# Nanobody recognition of a thioesterase superfamily protein

Target, a thioesterase superfamily protein from Pseudomonadota: MILNDLKSVAEDLVQRPGSHAGCMVCGDDSLLGLKFQGGAEGVETRLRASRLWQGYDRILHGGMICSLLDAAMTHCLFRHGVEAMTADLQVRFLKPVPCDTELQLRATLLEQRRNLYRLSAELADDTGILARAEARFIQGVAA

Starting nanobody, numbered sequentially along the chain: QVQLQESGGGLVQPGGSLRLSCAASGTDSIIPTMGWYRQAPGKERELVASILLNGIAEYAESVEGRFTISRDNVKNTLYLQMNSLKPEDTAMYYCRDIAYNSWGQGTQVTVSS

This is the structural model for those sequences.
């Protein structure tokens, strides 16, 4: 059911390439510092979003939600040994995302066709999915 | 519309070996994450092994060291080499495209005591 059912899932921290070290979401000097766990179904992490990233009072900014979803999909590609750039990103905002609550962020790689990769991602809490994305990434860009 | 077809099951003595194959058709895309699952009578279906695009593999503890998952992206085929088979490995074995939750029809493996 969940990636956490496999013994080795918790030990599969996704390795970020050096070309991504300055990422505002997952870079070593970023305010978020997100680290992703990898497994058979994709990558996942938990986070507690700061009010520093709010849009409306205590509601996470929609642009920050997009950045989280894109970062998750990018790390899913890292898990597969792929560095690629976002070509398109479609996000559906299903419910307001409160700041200062526990959130789950997941992404999975759906398909590869030549240098094109299609991914999905979800941001959720204990009530269900709050936002979701699908995106296409294109490999071939050097840092 | 990916179609998955398992083969290579059969009857084998304890300590024997089998190699399962799973051919994917109906797509020219590479399936990023594939896995082998098994279901014994009266038990829930369980993950046996999975493999990523880059060849990183993960195994259930019960089969680690005995089973090897591999893939051929040119043929779009997934394999499971099963060595040192035990009666408790008796099950229907299924191939899965994990991202789309797509399954093959299964191939029976029976290890006679």
């Amino acid at each position: 059911m969940i990636l956490n059912d496999l013994k080795s899932v918790a030990e599969d921290l996704v390795q970020r390439p050096g070309s991504h070290a300055g990422c505002m979401v997952c870079g070593d000097d970023s305010l978020l510092g997100l680290k992703f766990q990898g497994g058979a179904e994709g990558v996942e992490t938990r986070l507690r979003a700061s009010r520093l990233w709010q849009g409306y009072d205590r509601i996470l900014h929609g642009g920050m939600i997009c950045s989280l979803l894109d970062a998750a999909m990018t790390h899913c590609l890292f898990r597969h040994g792929v560095e690629a750039m976002t070509a398109d990103l479609q996000v559906r905002f299903l419910k307001p995302v409160p700041c200062d609550t526990e959130l789950q962020l997941r992404a999975t790689l759906l398909e590869q066709r030549r240098n094109l990769y299609r991914l999905s991602a979800e941001l959720a809490d204990d009530t269900g999915i709050l936002a979701r994305a699908e995106a296409r990434f294109i490999q071939g860009v050097a840092a | 519309q990916v179609q998955l077809q398992e083969s290579g099951g059969g009857l084998v003595q304890p300590g024997g070996s089998l190699r399962l194959s799973c051919a994917a058709s109906g797509t020219d895309s590479i399936i990023p994450t594939m896995g082998w699952y098994r279901q014994a009578p009266g038990k829930e279906r369980e993950l046996v092994a999975s493999i990523l695009l880059n060849g990183i593999a993960e195994y259930a503890e019960s089969v680690e060291g005995r089973f090897t998952i591999s893939r051929d992206n040119v043929k779009n085929t997934l394999y499971l080499q099963m060595n040192s088979l035990k009666p408790e490995d008796t099950a229907m074995y299924y191939c899965r495209d994990i991202a789309y939750n797509s399954w093959g029809q299964g191939t029976q493996v029976t290890v006679s005591s």

All structures and effects described here come from computational prediction, and none has been measured.

## 1. D28R+L52F

With D28R+L52F, predicted affinity falls relative to the starting design, which remains the incumbent. Originally, Asp28 in CDR1 forms a salt bridge with target Arg113, and Leu52 in CDR2 rests against the target's helical Arg79 and His80. The candidate cannot be placed reliably, so its contacts are unknown. Charge reversal opposite Arg113 is a plausible liability, but either substitution could be responsible.

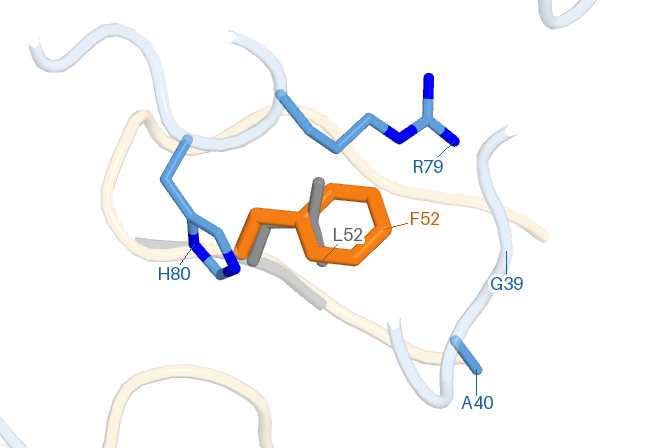
L52F near target Gly39, Ala40, Arg79 and His80, with the old side chain gray, the new one orange and target residues blue. These views use one predicted model apiece and draw its polar contacts as dashes; only those that persist from model to model count as bonds in the text.

## 2. A99P

Predicted affinity rises with A99P, and this candidate becomes the incumbent. Ala99 in CDR3 meets only target Leu110, whereas proline lies along the strand from Thr108 through Leu109 to Leu110. Its ring probably helps by covering more of this largely nonpolar patch, and may also stiffen the binder's loop.

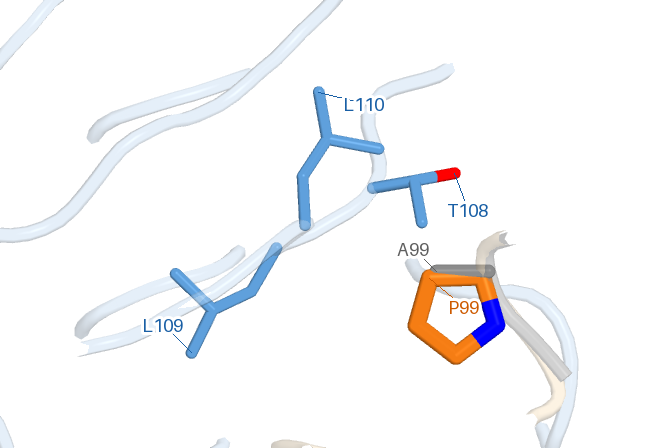
A99P beside target Thr108, Leu109 and Leu110.

## 3. S50G

S50G brings a large fall in predicted affinity and is set aside. Ser50 in CDR2 only grazes target Ala40, and glycine keeps no consistent contact. The binder's Pro99 also loses touch with target Thr108. Such small changes hardly explain the penalty; serine may support a local conformation that the more flexible glycine cannot hold.

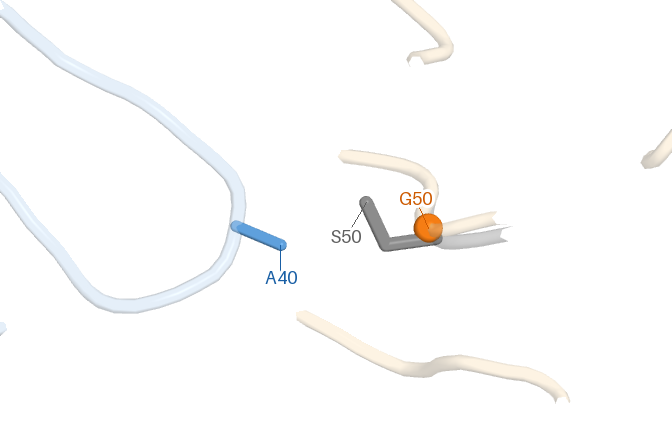
S50G near target Ala40.

## 4. I56K+Y100H

The pair I56K+Y100H raises predicted affinity, and both substitutions are carried forward. In CDR2, Ile56 brushes target Arg79, while lysine brings a like charge close to it. In CDR3, histidine preserves the contact of Tyr100 with target Leu110 but gives up its hydrogen bond to Arg118.

Neither change looks helpful locally. However, the binder's Leu53 gains a backbone hydrogen bond to target His80 and a contact with Leu109, so the benefit may lie in how the loops settle. It cannot be assigned to either substitution alone.

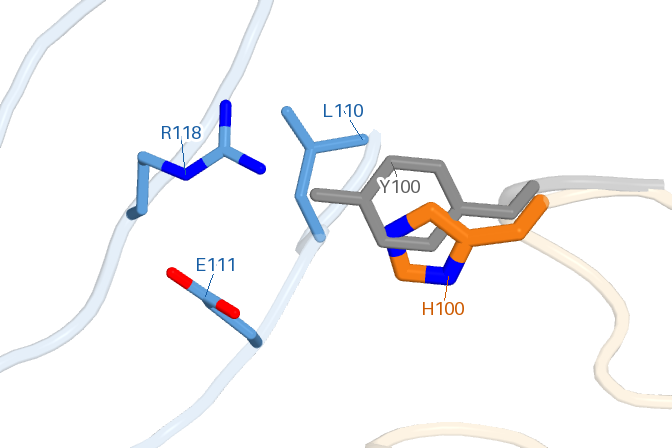
Y100H with target Leu110, Glu111 and Arg118.

## 5. N54Y

Predicted affinity falls under N54Y, so Asn54 stays. This CDR2 asparagine sits against target His80, whereas tyrosine makes a hydrogen bond to target Tyr117. The binder's His100 gains another to the backbone of target Leu110, but Ile30, Leu53 and Pro99 lose their packing against target Gln112, Leu109 and Thr108, respectively. The larger ring appears to buy polar contacts at the expense of the wider fit.

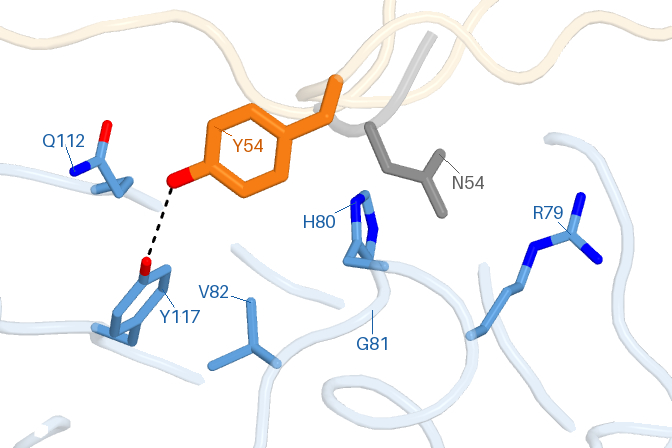
N54Y among target Arg79, His80, Gly81, Val82, Gln112 and Tyr117.

## 6. E58D

E58D leaves predicted affinity essentially unchanged, and the incumbent keeps Glu58. At this CDR2 position, either acid forms a salt bridge with target Arg79. The long, flexible arginine can presumably accommodate a partner that is one methylene shorter.

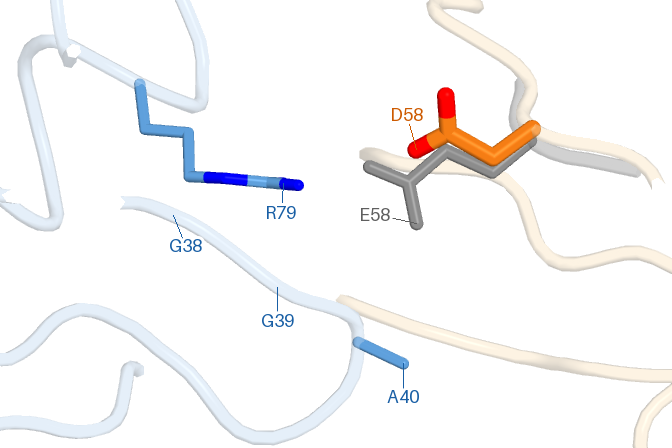
E58D with target Gly38, Gly39, Ala40 and Arg79.

## 7. I30L+N54S

For I30L+N54S, predicted affinity falls, and neither substitution is kept. Leucine at CDR1 position 30 retains the main-chain hydrogen bond with target Gln112 but not isoleucine's packing against it. Serine at position 54 only skims target His80, which asparagine covered more fully.

The binder's Leu53 also loses its hydrogen bond to target His80 and its contact with Leu109, while Pro99 parts from target Thr108. These conservative changes seem to loosen the interface, though their separate shares are unknown.

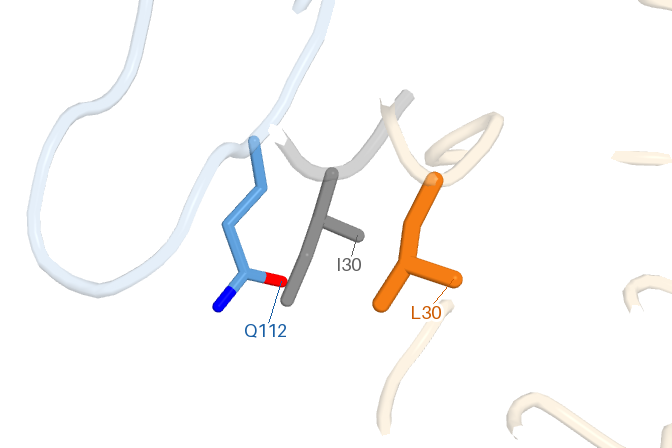
I30L beside target Gln112.

## 8. I30R+P32I

Predicted affinity falls sharply with I30R+P32I, and the incumbent stands. Arg30 makes only glancing contact with target Gln112, without the main-chain hydrogen bond or packing of Ile30. Nearby in CDR1, Pro32 lies against target Leu109, Leu110 and Glu111; isoleucine trades Leu110 for Gln112.

The binder's His100 picks up a hydrogen bond to the backbone of target Leu110, but Leu53 comes away from target His80 and Leu109. Together, the substitutions probably reshape CDR1 enough to disturb the neighbouring CDR2.

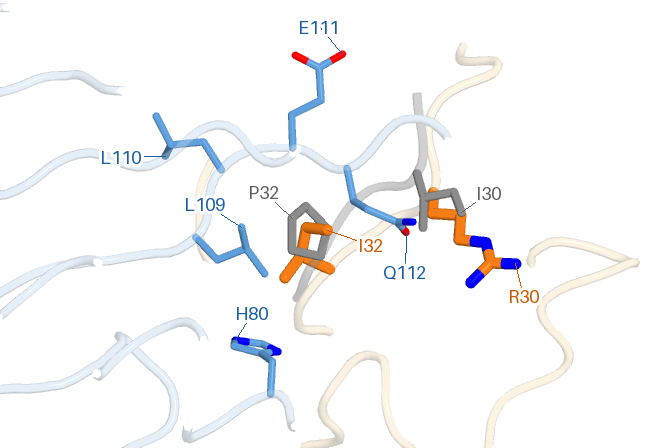
I30R+P32I with target His80, Leu109, Leu110, Glu111 and Gln112.

## 9. L52F

On its own, L52F lowers predicted affinity, so Leu52 is retained. Phenylalanine keeps leucine's contacts with target Arg79 and His80 and reaches Gly39 and Ala40 as well. The broader contact does not account for the loss, although a rigid ring may fit here less comfortably than a branched aliphatic chain.

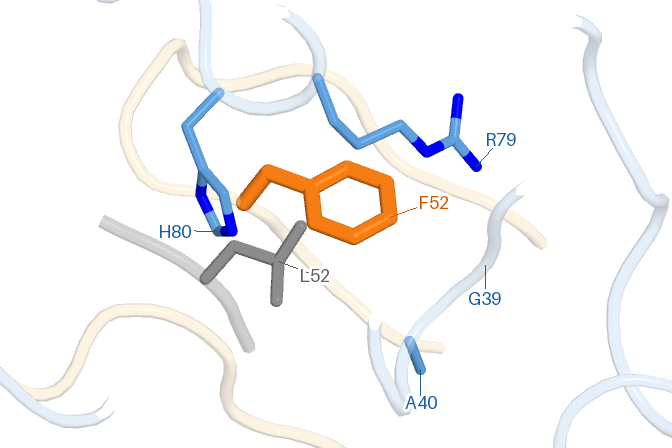
L52F among target Gly39, Ala40, Arg79 and His80.

## 10. S50G+R96M

A steep fall in predicted affinity follows S50G+R96M, which is discarded. Position 50 again loses its light touch on target Ala40. In CDR3, Arg96 forms a salt bridge with target Glu41, while neutral methionine finds no lasting partner. The binder's Ile98 also slips from target Ala40. Losing the ion pair is plausibly costly, but S50G alone already carries a large penalty, so the contribution of R96M is unresolved.

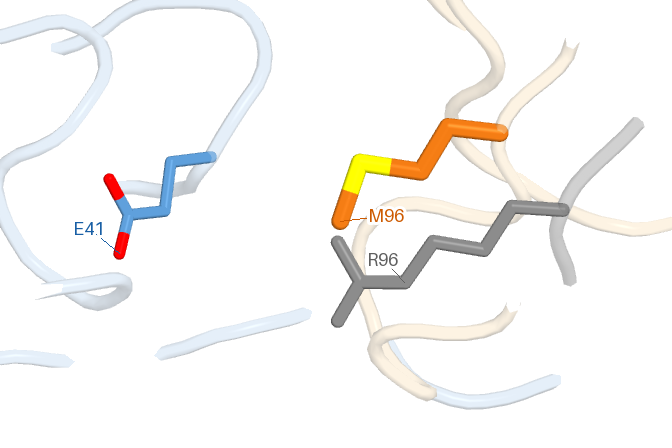
R96M near target Glu41.

## 11. P99N

With P99N, predicted affinity falls a long way, and proline stays. Asparagine replaces the ring's packing along target Thr108, Leu109 and Leu110 with a hydrogen bond to Thr108. The binder's His100 also bonds to the backbone of target Leu110. These polar gains evidently fail to compensate, which suggests that position 99 benefits from proline's nonpolar surface, its rigidity, or both.

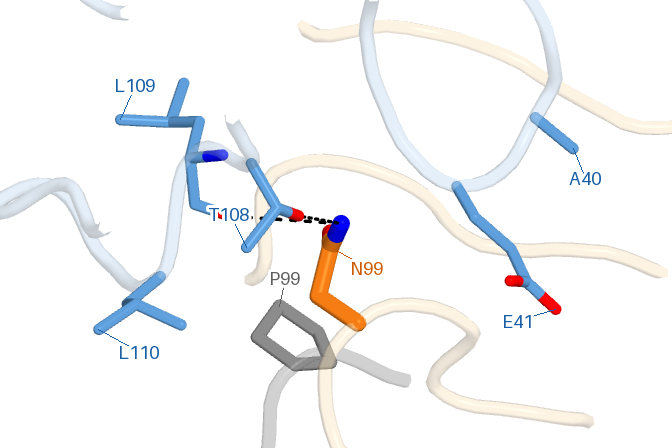
P99N with target Ala40, Glu41, Thr108, Leu109 and Leu110.

## 12. L53E

Predicted affinity holds about level after L53E, and the incumbent retains Leu53. This CDR2 leucine touches target His80, Leu109 and Tyr117 and bonds to His80 through its backbone. Glutamate still lies against His80 and hydrogen-bonds to it, but leaves the other residues.

Elsewhere, the binder's Ser50 settles against target Ala40 and His100 bonds to the backbone of target Leu110. In CDR1, Ser29 loses its packing with target Glu111, and Ile30 loses both its packing and its main-chain bond with target Gln112. The gains and losses appear to cancel.

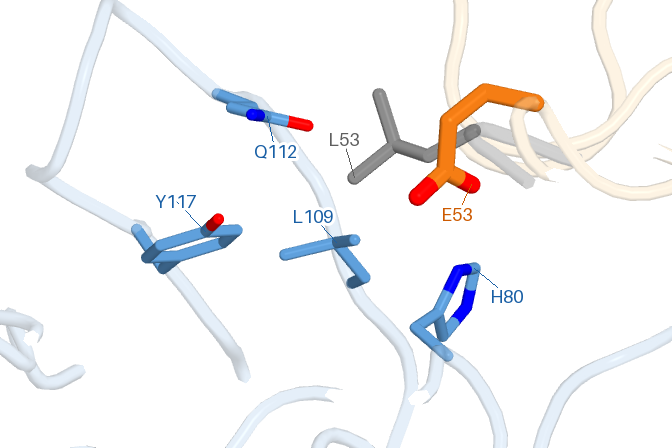
L53E with target His80, Leu109, Gln112 and Tyr117.

## 13. L52E

L52E causes a large fall in predicted affinity and is not adopted. Glutamate turns leucine's packing against target Arg79 into a salt bridge and still touches His80. However, the binder's Leu53 loses its hydrogen bond and packing with target His80, and Ile30 no longer nestles against target Gln112. The new ion pair may not repay the cost of stripping water from a carboxylate. Taken with L52F, this suggests that the site prefers leucine's shape and nonpolar character.

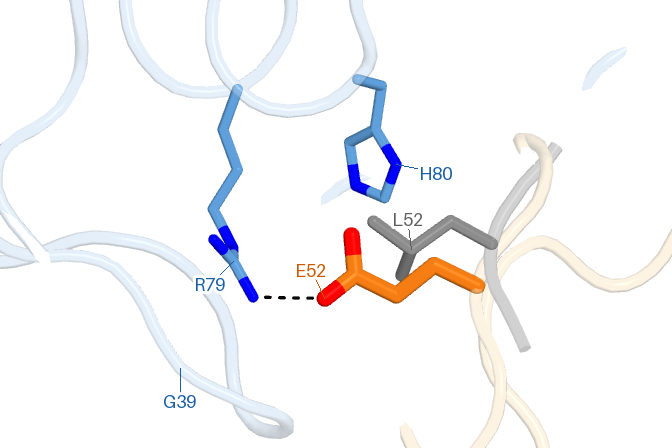
L52E beside target Gly39, Arg79 and His80.

## 14. P99A+H100Y

Predicted affinity falls markedly when P99A+H100Y restores the original CDR3, so the incumbent is unchanged. Alanine keeps contact with target Leu110 but gives up Thr108 and Leu109. Tyrosine, like histidine, leans on Leu110, and it recovers the hydrogen bond to target Arg118. The result agrees with the earlier benefit of proline, although the paired reversal does not isolate the effect of position 100.

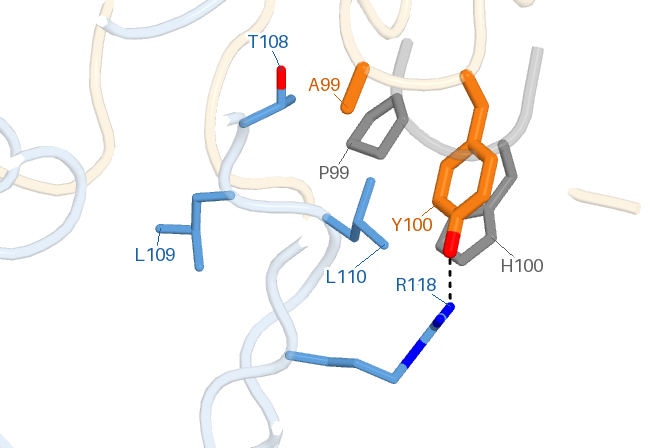
P99A+H100Y with target Thr108, Leu109, Leu110 and Arg118.

## 15. S29Y

Predicted affinity rises with S29Y, making this candidate the incumbent. Ser29 in CDR1 touches target Glu111 and hydrogen-bonds to it. Tyrosine gives up that bond and spreads across both Glu111 and Arg113, while the binder's Leu53 loses contact with target Leu109. Long charged side chains offer methylene groups for an aromatic ring to cover, and this surface is probably worth more than serine's hydrogen bond.

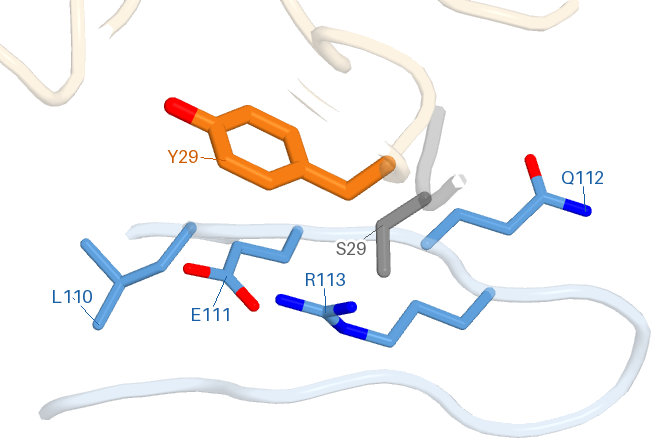
S29Y with target Leu110, Glu111, Gln112 and Arg113.

## 16. E58D

In the Tyr29 background, E58D again makes no appreciable difference to predicted affinity, and Glu58 remains. Both acids pair with target Arg79, and both lie near the like-charged target Asp12. Shortening the side chain seems to leave this balance of attraction and repulsion intact.

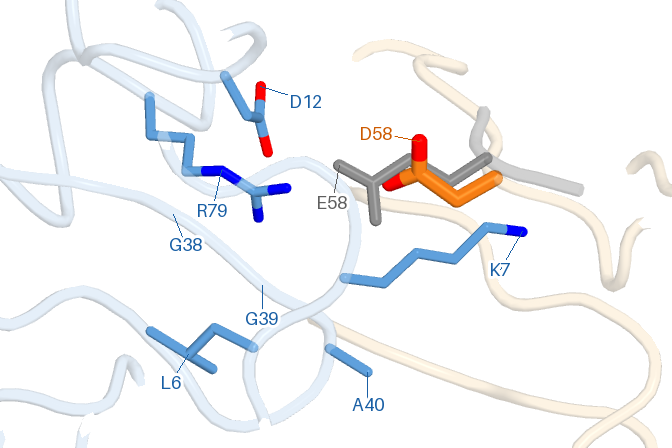
E58D with target Leu6, Lys7, Asp12, Gly38, Gly39, Ala40 and Arg79.

## The resulting design

The best design is candidate 15, which carries S29Y+I56K+A99P+Y100H. Its predicted affinity is far above that of the starting nanobody, and its interface is modelled with confidence. In this complex, the binder's Lys56 forms a salt bridge with target Asp12 while remaining near Arg79, and framework Leu47 touches target Leu6.

Final sequence: QVQLQESGGGLVQPGGSLRLSCAASGTDYIIPTMGWYRQAPGKERELVASILLNGKAEYAESVEGRFTISRDNVKNTLYLQMNSLKPEDTAMYYCRDIPHNSWGQGTQVTVSS

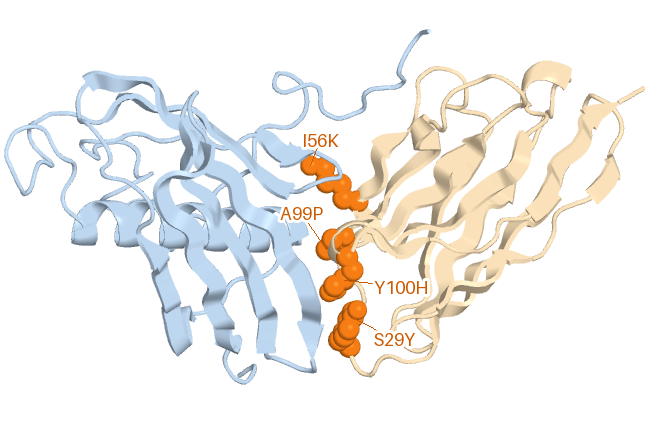
The whole final complex, with the target pale blue, the binder pale orange and side chains that differ from the start shown as orange spheres.

## What the target wants from a binder

Along the target strand from Thr108 to Arg113, the predictions favor close packing. The clearest preferences are proline at binder position 99, over Thr108 to Leu110, and an aromatic tyrosine at 29, across Glu111 and Arg113. Ile30, Pro32 and His100 also line this strand, though they change only in paired substitutions.

At the target's helical Arg79 and His80, the predictions favor leucine at binder position 52 and a compact amide at 54. Position 53 accepts leucine or glutamate, and position 58 accepts either acid. The other modelled salt bridges join binder Asp28, Lys56 and Arg96 to target Arg113, Asp12 and Glu41, respectively; they are reasonable to preserve, although their individual worth is untested.

The predictions argue against glycine at binder position 50, phenylalanine or glutamate at 52, tyrosine at 54, and alanine or asparagine at 99. On this surface, an added hydrogen bond or salt bridge tends not to raise predicted affinity when it costs the surrounding packing.